A tyrosine on one helix of the target, a DUF3800 domain-containing protein from Candidatus Zambryskibacteria, lay among the CDR1 and CDR2 side chains of a designed nanobody. All structures and binding effects described here were computed, not measured in a laboratory.

Target sequence: MICIDESGDSGDKGGRYFVIAAVESSNPKRLKNLVKHFCAQKKIKEIKGSLLEVPERQALLNSLNYADDYQVSYLILDKKHFQRKDILGQNVLFNYLASFVCEDIFRRATSEITLCFDNRTVRTTSKYSLPDYLKAKSIEWNVVHNINVHFPESHDHTGIQITDLIANTIYRSYKYNQPHFYKQISILKSIKFPYQQFGK

Starting nanobody: QVQLAETGGGLVQPGGARTLSCAASESSLEYDEMGWYRQAPGKPRELVAEINIFGLTRYGDSLKGRFTISRDNAANTVNLQMNNLAPEDTALYYCNALAAEGDSYRHYWGQGTQVTVSS

Here is the predicted structure of the unmutated complex.
């Protein structure tokens, strides 16, 4: 399982930071059961990271970390150093930043690659161009495996809900200086962008 | 059709510097994602540097800090500044444009320019 979601806003709205996170899991059934159990206990339809209280976030991270069957790669953009912010360019920006997160995942793949992006976070123009863009990049990286890209609804996809939790947790660590939960995430790779200018 | 031409290759001494230039004759490069790639004999082609339409850059992992990509929209060129060259940098260097066409992307490649770092 490979699920990708964002936190923050890539355009002029919102705060300084924008996060794209990917969650890889070798045991998606365990993650599905974890989400279903939590949602049933709380009598909610889906997990939304931005709406979780501190005890709920801790309980989900404890349950997630019960096994070593997931890892996270993310990119964080410091928008303070991002000079061109027009609405027409937002899908191009998203595709480009997503490719940073996907490159290491694609290079490590041993079989067919299936990516799931949250349907609600990807702009309509990105949904048309993102699969073709990632396929073009995979050719540049000499990746021999087939690339499949899907845009499921989050309420129907427990992997996207876990990825939303993870993306939000990373975002909060940078935006609010709240590293307690971030330190509990199994981070494989972090990309701070733009390189020399990030955080300055 | 994007037609790309690379210049600036040649023989360089170790520790030397060189600037490669990529120009287009029939189209503006301003709205394309541009990159430099290289291929040494018997090795796969690898990313050296890329620059998107926003000026955001990305470099190959082994090349950070020595190479700089830049875009000159007035000259309609994309340049690669290479510093502190070593024999392992010997390769055929290619320019690439990744152009959006409706809902698709298409690659356009130059013929390449040879950079040879003498031992």
């Amino acid at each position: 399982m490979i699920c990708i979601d964002e936190s923050g806003d890539s355009g002029d709205k919102g705060g300084r930071y924008f996060v794209i996170a990917a969650v890889e899991s070798s045991n998606p059934k365990r993650l599905k059961n974890l989400v279903k159990h939590f949602c049933a206990q709380k009598k909610i339809k889906e997990i939304k990271g931005s709406l979780l209280e501190v005890p709920e976030r801790q309980a989900l991270l404890n349950s997630l970390n019960y096994a070593d069957d997931y890892q996270v790669s993310y990119l964080i953009l410091d928008k303070k150093h991002f000079q061109r912010k027009d609405i027409l360019g937002q899908n191009v920006l998203f595709n480009y930043l997503a490719s940073f997160v996907c490159e290491d995942i694609f290079r490590r793949a041993t079989s067919e690659i299936t990516l799931c992006f949250d349907n609600r976070t990807v702009r309509t123009t990105s949904k048309y161009s993102l699969p073709d863009y990632l396929k073009a990049k995979s050719i540049e990286w000499n990746v021999v495996h087939n690339i499949n890209v899907h845009f499921p609804e989050s309420h129907d996809h427990t992997g996207i809900q876990i990825t939303d939790l993870i993306a939000n947790t990373i975002y909060r660590s940078y935006k609010y200086n709240q590293p307690h939960f971030y330190k509990q995430i199994s981070i494989l790779k972090s990309i701070k962008f733009p390189y020399q200018q990030f955080g300055k | 059709q994007v037609q790309l031409a690379e210049t600036g290759g040649g023989l360089v001494q170790p520790g030397g510097a060189r600037t490669l230039s990529c120009a287009a004759s029939e189209s503006s490069l301003e709205y394309d994602e541009m990159g430099w790639y290289r291929q040494a004999p018997g090795k796969p082609r690898e990313l050296v540097a890329e620059i998107n339409i926003f000026g955001l850059t990305r470099y190959g992992d082994s090349l950070k800090g020595r190479f700089t990509i830049s875009r000159d929209n007035a000259a309609n060129t994309v340049n690669l500044q290479m510093n502190n060259l070593a024999p392992e940098d010997t390769a055929l260097y290619y320019c690439n444009a990744l152009a959006a066409e409706g809902d698709s992307y298409r690659h356009y490649w130059g013929q390449g320019t040879q950079v040879t770092v003498s031992s």

Residues are numbered sequentially along each chain, without an antibody scheme. That tyrosine, target Y96, belonged to a hydrophobic surface with V92 and F100, while target Y133, K137 and E140 formed a more polar stretch. Each candidate was made from the baseline, the best design so far, and its changes were kept only if it became the new baseline.

## Candidate 1

N52F and F54Y, both in CDR2, were predicted to strengthen binding and entered the baseline. Binder N52 had touched target Y96, and F52 reached V92 as well, plausibly a better match for this hydrophobic surface. The ring at binder position 54 moved from target F82, V92 and L93 to R84 and I87, and framework R45 gained a hydrogen bond to the backbone of target E140. Neither change was tested alone.

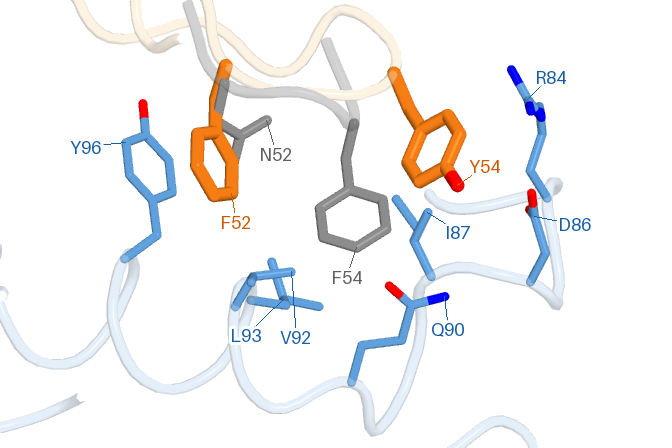
N52F and F54Y are shown with old side chains in gray, new ones in orange, and target residues, including R84, I87, V92 and Y96, in blue. The close-ups each come from a single predicted structure, whose polar contacts are dashed; the discussion ignores those that don't recur across predictions.

## Candidate 2

L98V, in CDR3, was predicted to bind far worse. Binder L98 had rested against target Y133, and with valine no reliable binding arrangement emerged. Valine is also hydrophobic but is shorter and branches nearer the backbone, so leucine's reach or shape probably mattered.

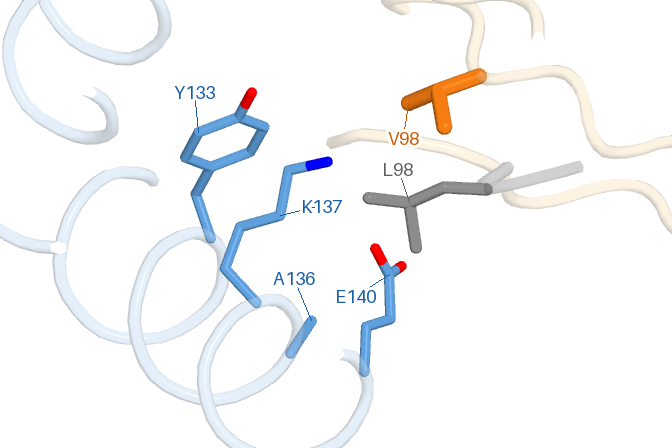
L98V is shown beside target Y133, A136, K137 and E140.

## Candidate 3

With R58K in CDR2 and H107R in CDR3, the predicted effect was strongly negative. Binder R58 had lain against target F100 and formed a salt bridge with E103, while binder H107 had hydrogen-bonded to target E140 and the A136 backbone. The candidate could not be placed with confidence. Lysine preserved the charge at position 58, but either change could have spoiled the fit.

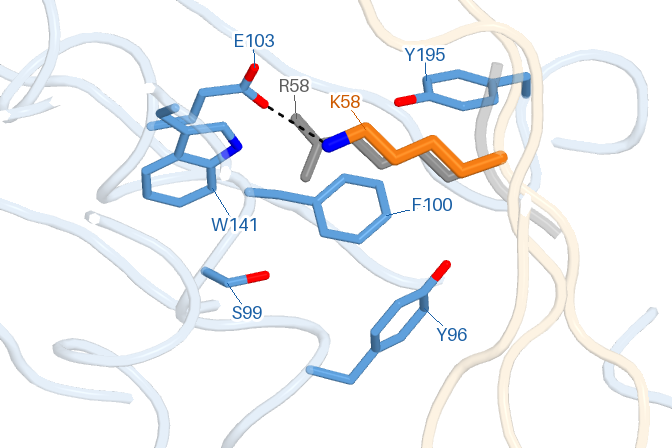
R58K is shown near target Y96, F100 and E103.

## Candidate 4

L56A and T57N, in CDR2, were predicted to weaken binding. Binder L56 had spanned target F82, Y96 and F193, whereas alanine reached only F193. Binder position 57 only grazed the target with either side chain, making lost hydrophobic packing at 56 the likelier cause.

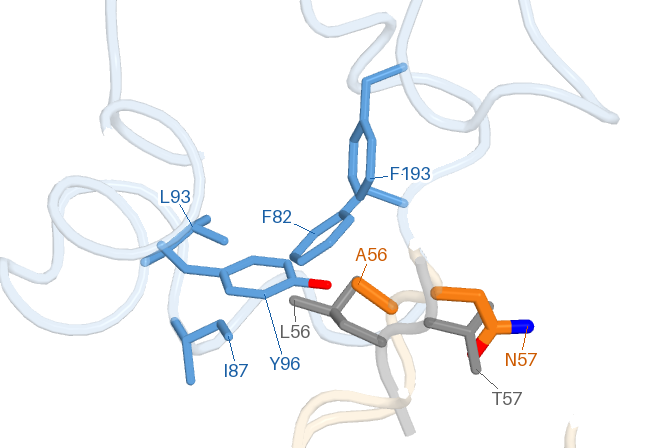
L56A and T57N are shown with target F82, Y96 and F193.

## Candidate 5

R58N with L98W was predicted to bind much worse, and no dependable complex was found. Asparagine could not replace arginine's salt bridge to target E103, and tryptophan may have been too bulky beside target Y133. The two effects could not be separated.

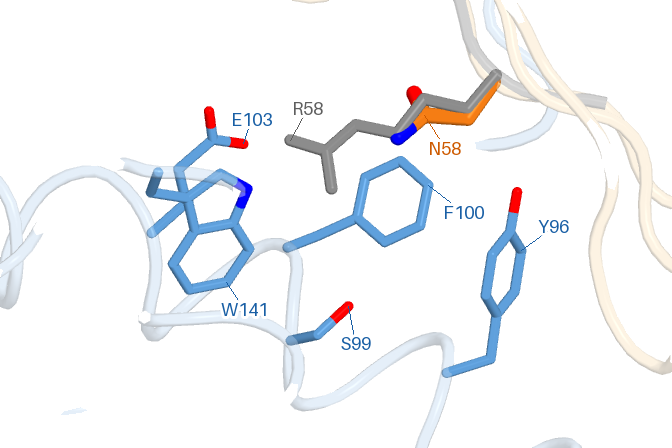
R58N is laid onto the baseline's pose near target F100 and E103.

## Candidate 6

L98D and Y105L, in CDR3, were predicted to weaken binding greatly, leaving the nanobody's placement uncertain. Both original residues had contacted target Y133, and binder Y105 had also met target D132 and A136. Burying a charge where leucine had been, or losing the broad aromatic ring, could explain the result.

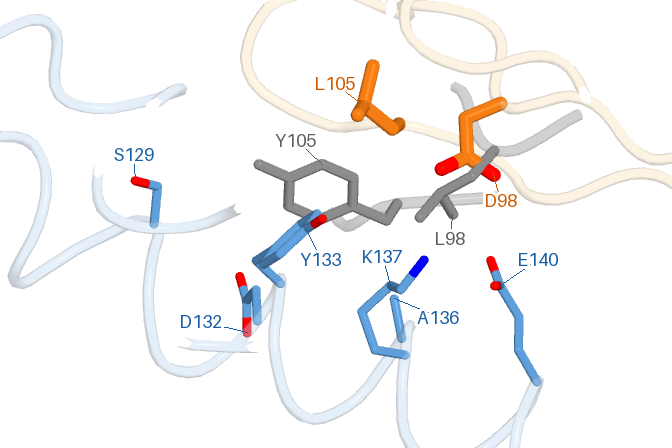
L98D and Y105L are laid onto the baseline's pose beside target D132, Y133 and A136.

## Candidate 7

With F52M and H107N, the modelled interface improved, and both changes joined the baseline. Binder M52 kept contact with target Y96 but lost V92. Binder N107 retained the hydrogen bond to the target A136 backbone and still touched E140, but gave up histidine's hydrogen bond to E140 and its packing against A136 and I139. These contacts did not explain the gain.

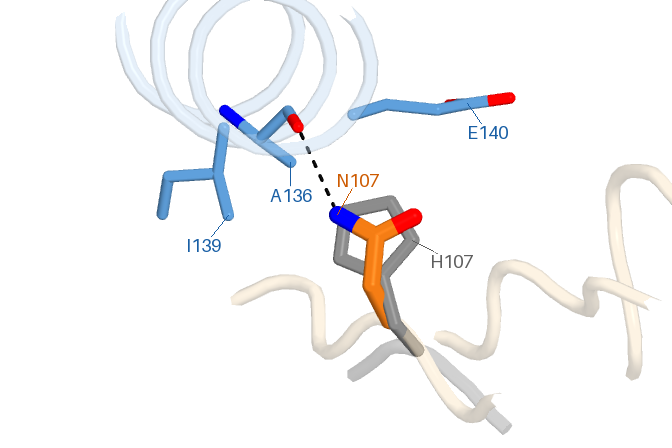
H107N is shown with target A136, I139 and E140.

## Candidate 8

D103Y, in CDR3, was predicted to bind better and became the baseline. The aspartate had scarcely reached target D132, whereas tyrosine settled against target Y128 and S129. This single change probably helped by adding contact surface and removing a negative charge near target D132. Among other adjustments, binder S104 gained a hydrogen bond to that aspartate, while binder Y54 lost target R84.

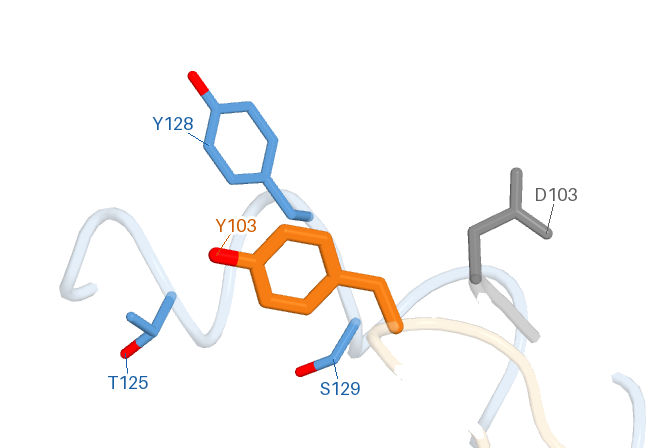
D103Y is shown near target T125, Y128 and S129, with the old binder laid onto the new pose.

## Candidate 9

With E33D in CDR1 and Y54A in CDR2, the modelled interface deteriorated sharply. Binder D33 hydrogen-bonded to target Y96 and Y133 but lost glutamate's packing against Y133 and its salt bridge to K137. Binder Y54 had covered target I87, Q90 and V92, while alanine touched R84 and I87. Removing the ring may have been costly, although its share was not isolated.

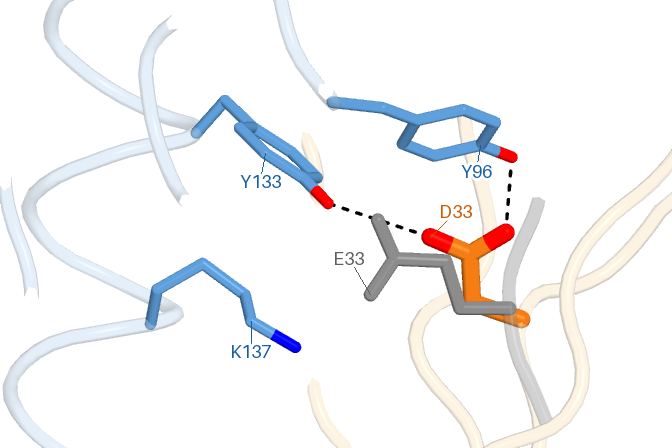
E33D is shown among target Y96, Y133 and K137.

## Candidate 10

R58M and the CDR3 change N96E had a strongly negative predicted effect. Methionine preserved contact with target F100 but lost the salt bridge to E103 and a backbone hydrogen bond with target Y96. Binder E96 still touched target E140, now setting one negative charge against another. Both changes plausibly worsened the electrostatic match.

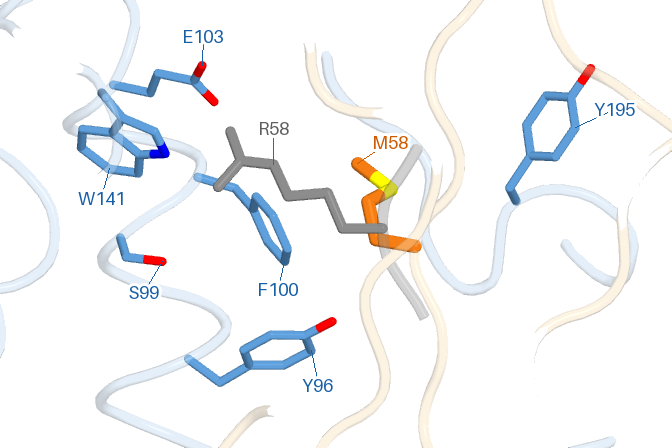
R58M is shown beside target Y96, F100 and E103.

## Candidate 11

E33V and the CDR2 change E50D were predicted to strengthen binding and were carried forward. Both binder glutamates had formed salt bridges with target K137, but both had also sat near the negatively charged target E140. Their replacements gave up these interactions and remained against target Y96, to which binder D50 hydrogen-bonded. Framework Y37 also gained a hydrogen bond to target W141. Relief of repulsion, together with the new bonds, may have outweighed the lost salt bridges.

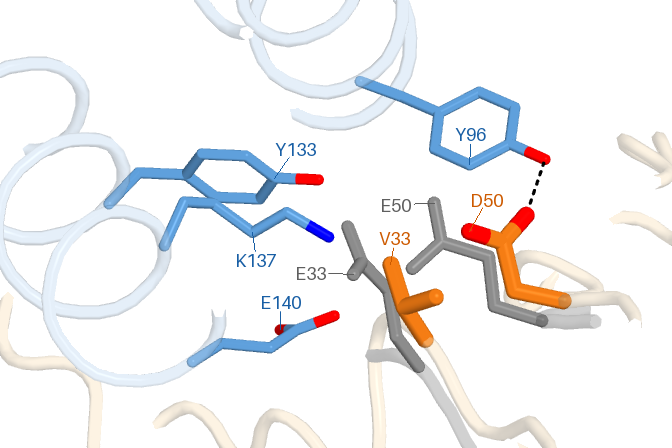
E33V and E50D are shown with target Y96, Y133, K137 and E140.

## Candidate 12

D50E and N107H, both returns to starting residues, were predicted to weaken binding markedly. Binder E50 recovered its salt bridge to target K137 but again approached E140. Binder H107 added a hydrogen bond to the target A136 backbone, while framework Y37 lost its bond to target W141. Renewed repulsion was a possible cause, though histidine may also have contributed.

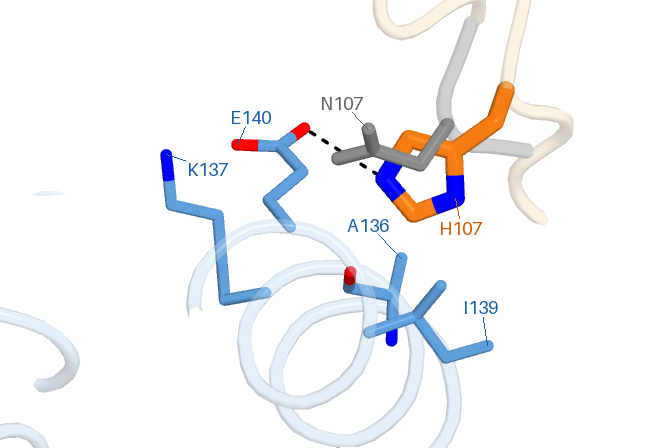
N107H is shown near target A136, I139 and E140.

## Candidate 13

N107D was predicted to bind far worse. Binder N107 had touched and hydrogen-bonded to target E140. Aspartate has almost the same shape but replaces the hydrogen-bond donor with a negative charge, so it was probably repelled. The nanobody shifted, and the bond from framework Y37 to target W141 disappeared.

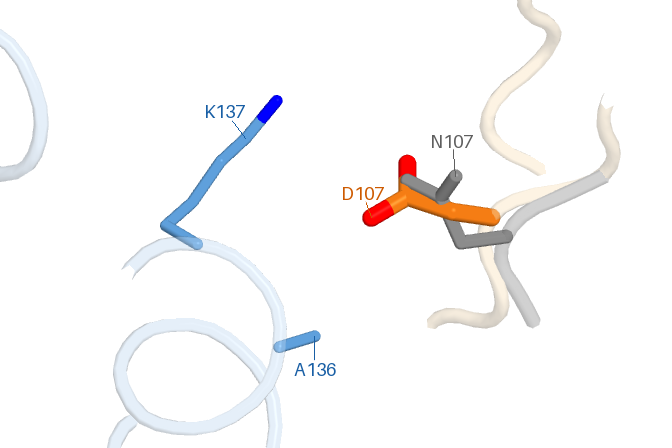
N107D is shown near target A136 and K137, with the old binder laid onto the new pose.

## Candidate 14

With I51F and Y54K in CDR2, the modelled interface deteriorated greatly. Binder I51 had only brushed target Y96, and phenylalanine made no consistent contact. Binder K54 kept target I87 but lost Q90 and V92, and framework Y37 again lost its bond to target W141. Lysine may have covered this patch poorly, or the bulkier F51 may have disturbed the loop.

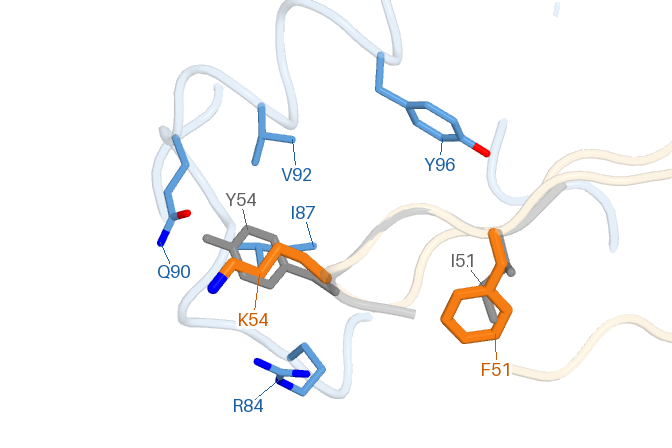
I51F and Y54K are shown with target I87, Q90, V92 and Y96.

## Candidate 15

D50Y had a large negative predicted effect, and no convincing arrangement of the complex emerged. Binder D50 had both touched and hydrogen-bonded to target Y96, in a space probably too small for another ring.

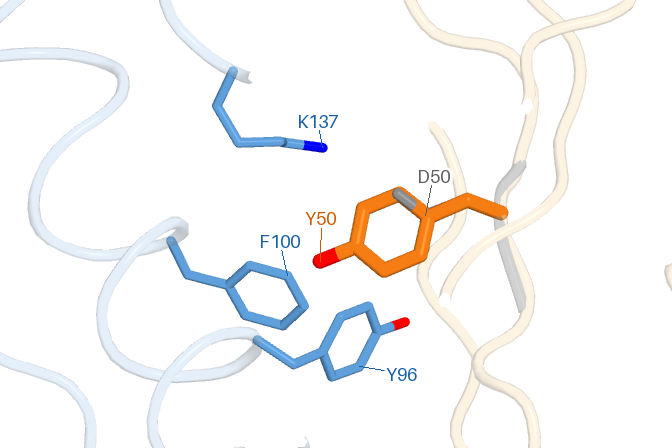
D50Y is laid onto the baseline's pose beside target Y96, F100 and K137.

## The resulting design

Candidate 11 was the best overall, predicted to bind far better than the start and modelled with a confident interface. It carried E33V, E50D, N52M, F54Y, D103Y and H107N.

Final nanobody: QVQLAETGGGLVQPGGARTLSCAASESSLEYDVMGWYRQAPGKPRELVADIMIYGLTRYGDSLKGRFTISRDNAANTVNLQMNNLAPEDTALYYCNALAAEGYSYRNYWGQGTQVTVSS

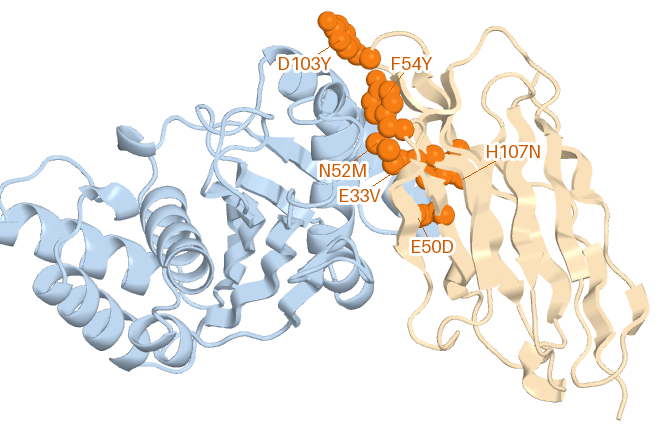
The final complex is shown with the target in pale blue, the binder in pale orange, and side chains differing from the start as orange spheres.

The predictions favored surrounding target Y96 with hydrophobic side chains at binder positions 33 and 52 and a short hydrogen-bonding one at 50. Nearby, they favored tyrosine at 54 and leucine at 56 to cover target I87, V92, F82 and F193, and arginine at 58 to meet both target F100 and E103. Several of these preferences rested on paired changes.

In CDR3, the predictions favored leucine at 98 against target Y133, tyrosines at 103 and 105 along the same helix, and a neutral hydrogen-bond donor, asparagine, at 107, which joined framework Y37 and R45 around target E140. They argued against placing acidic side chains near target E140, shortening the binder's leucines at 56 and 98, or crowding position 50 with a ring.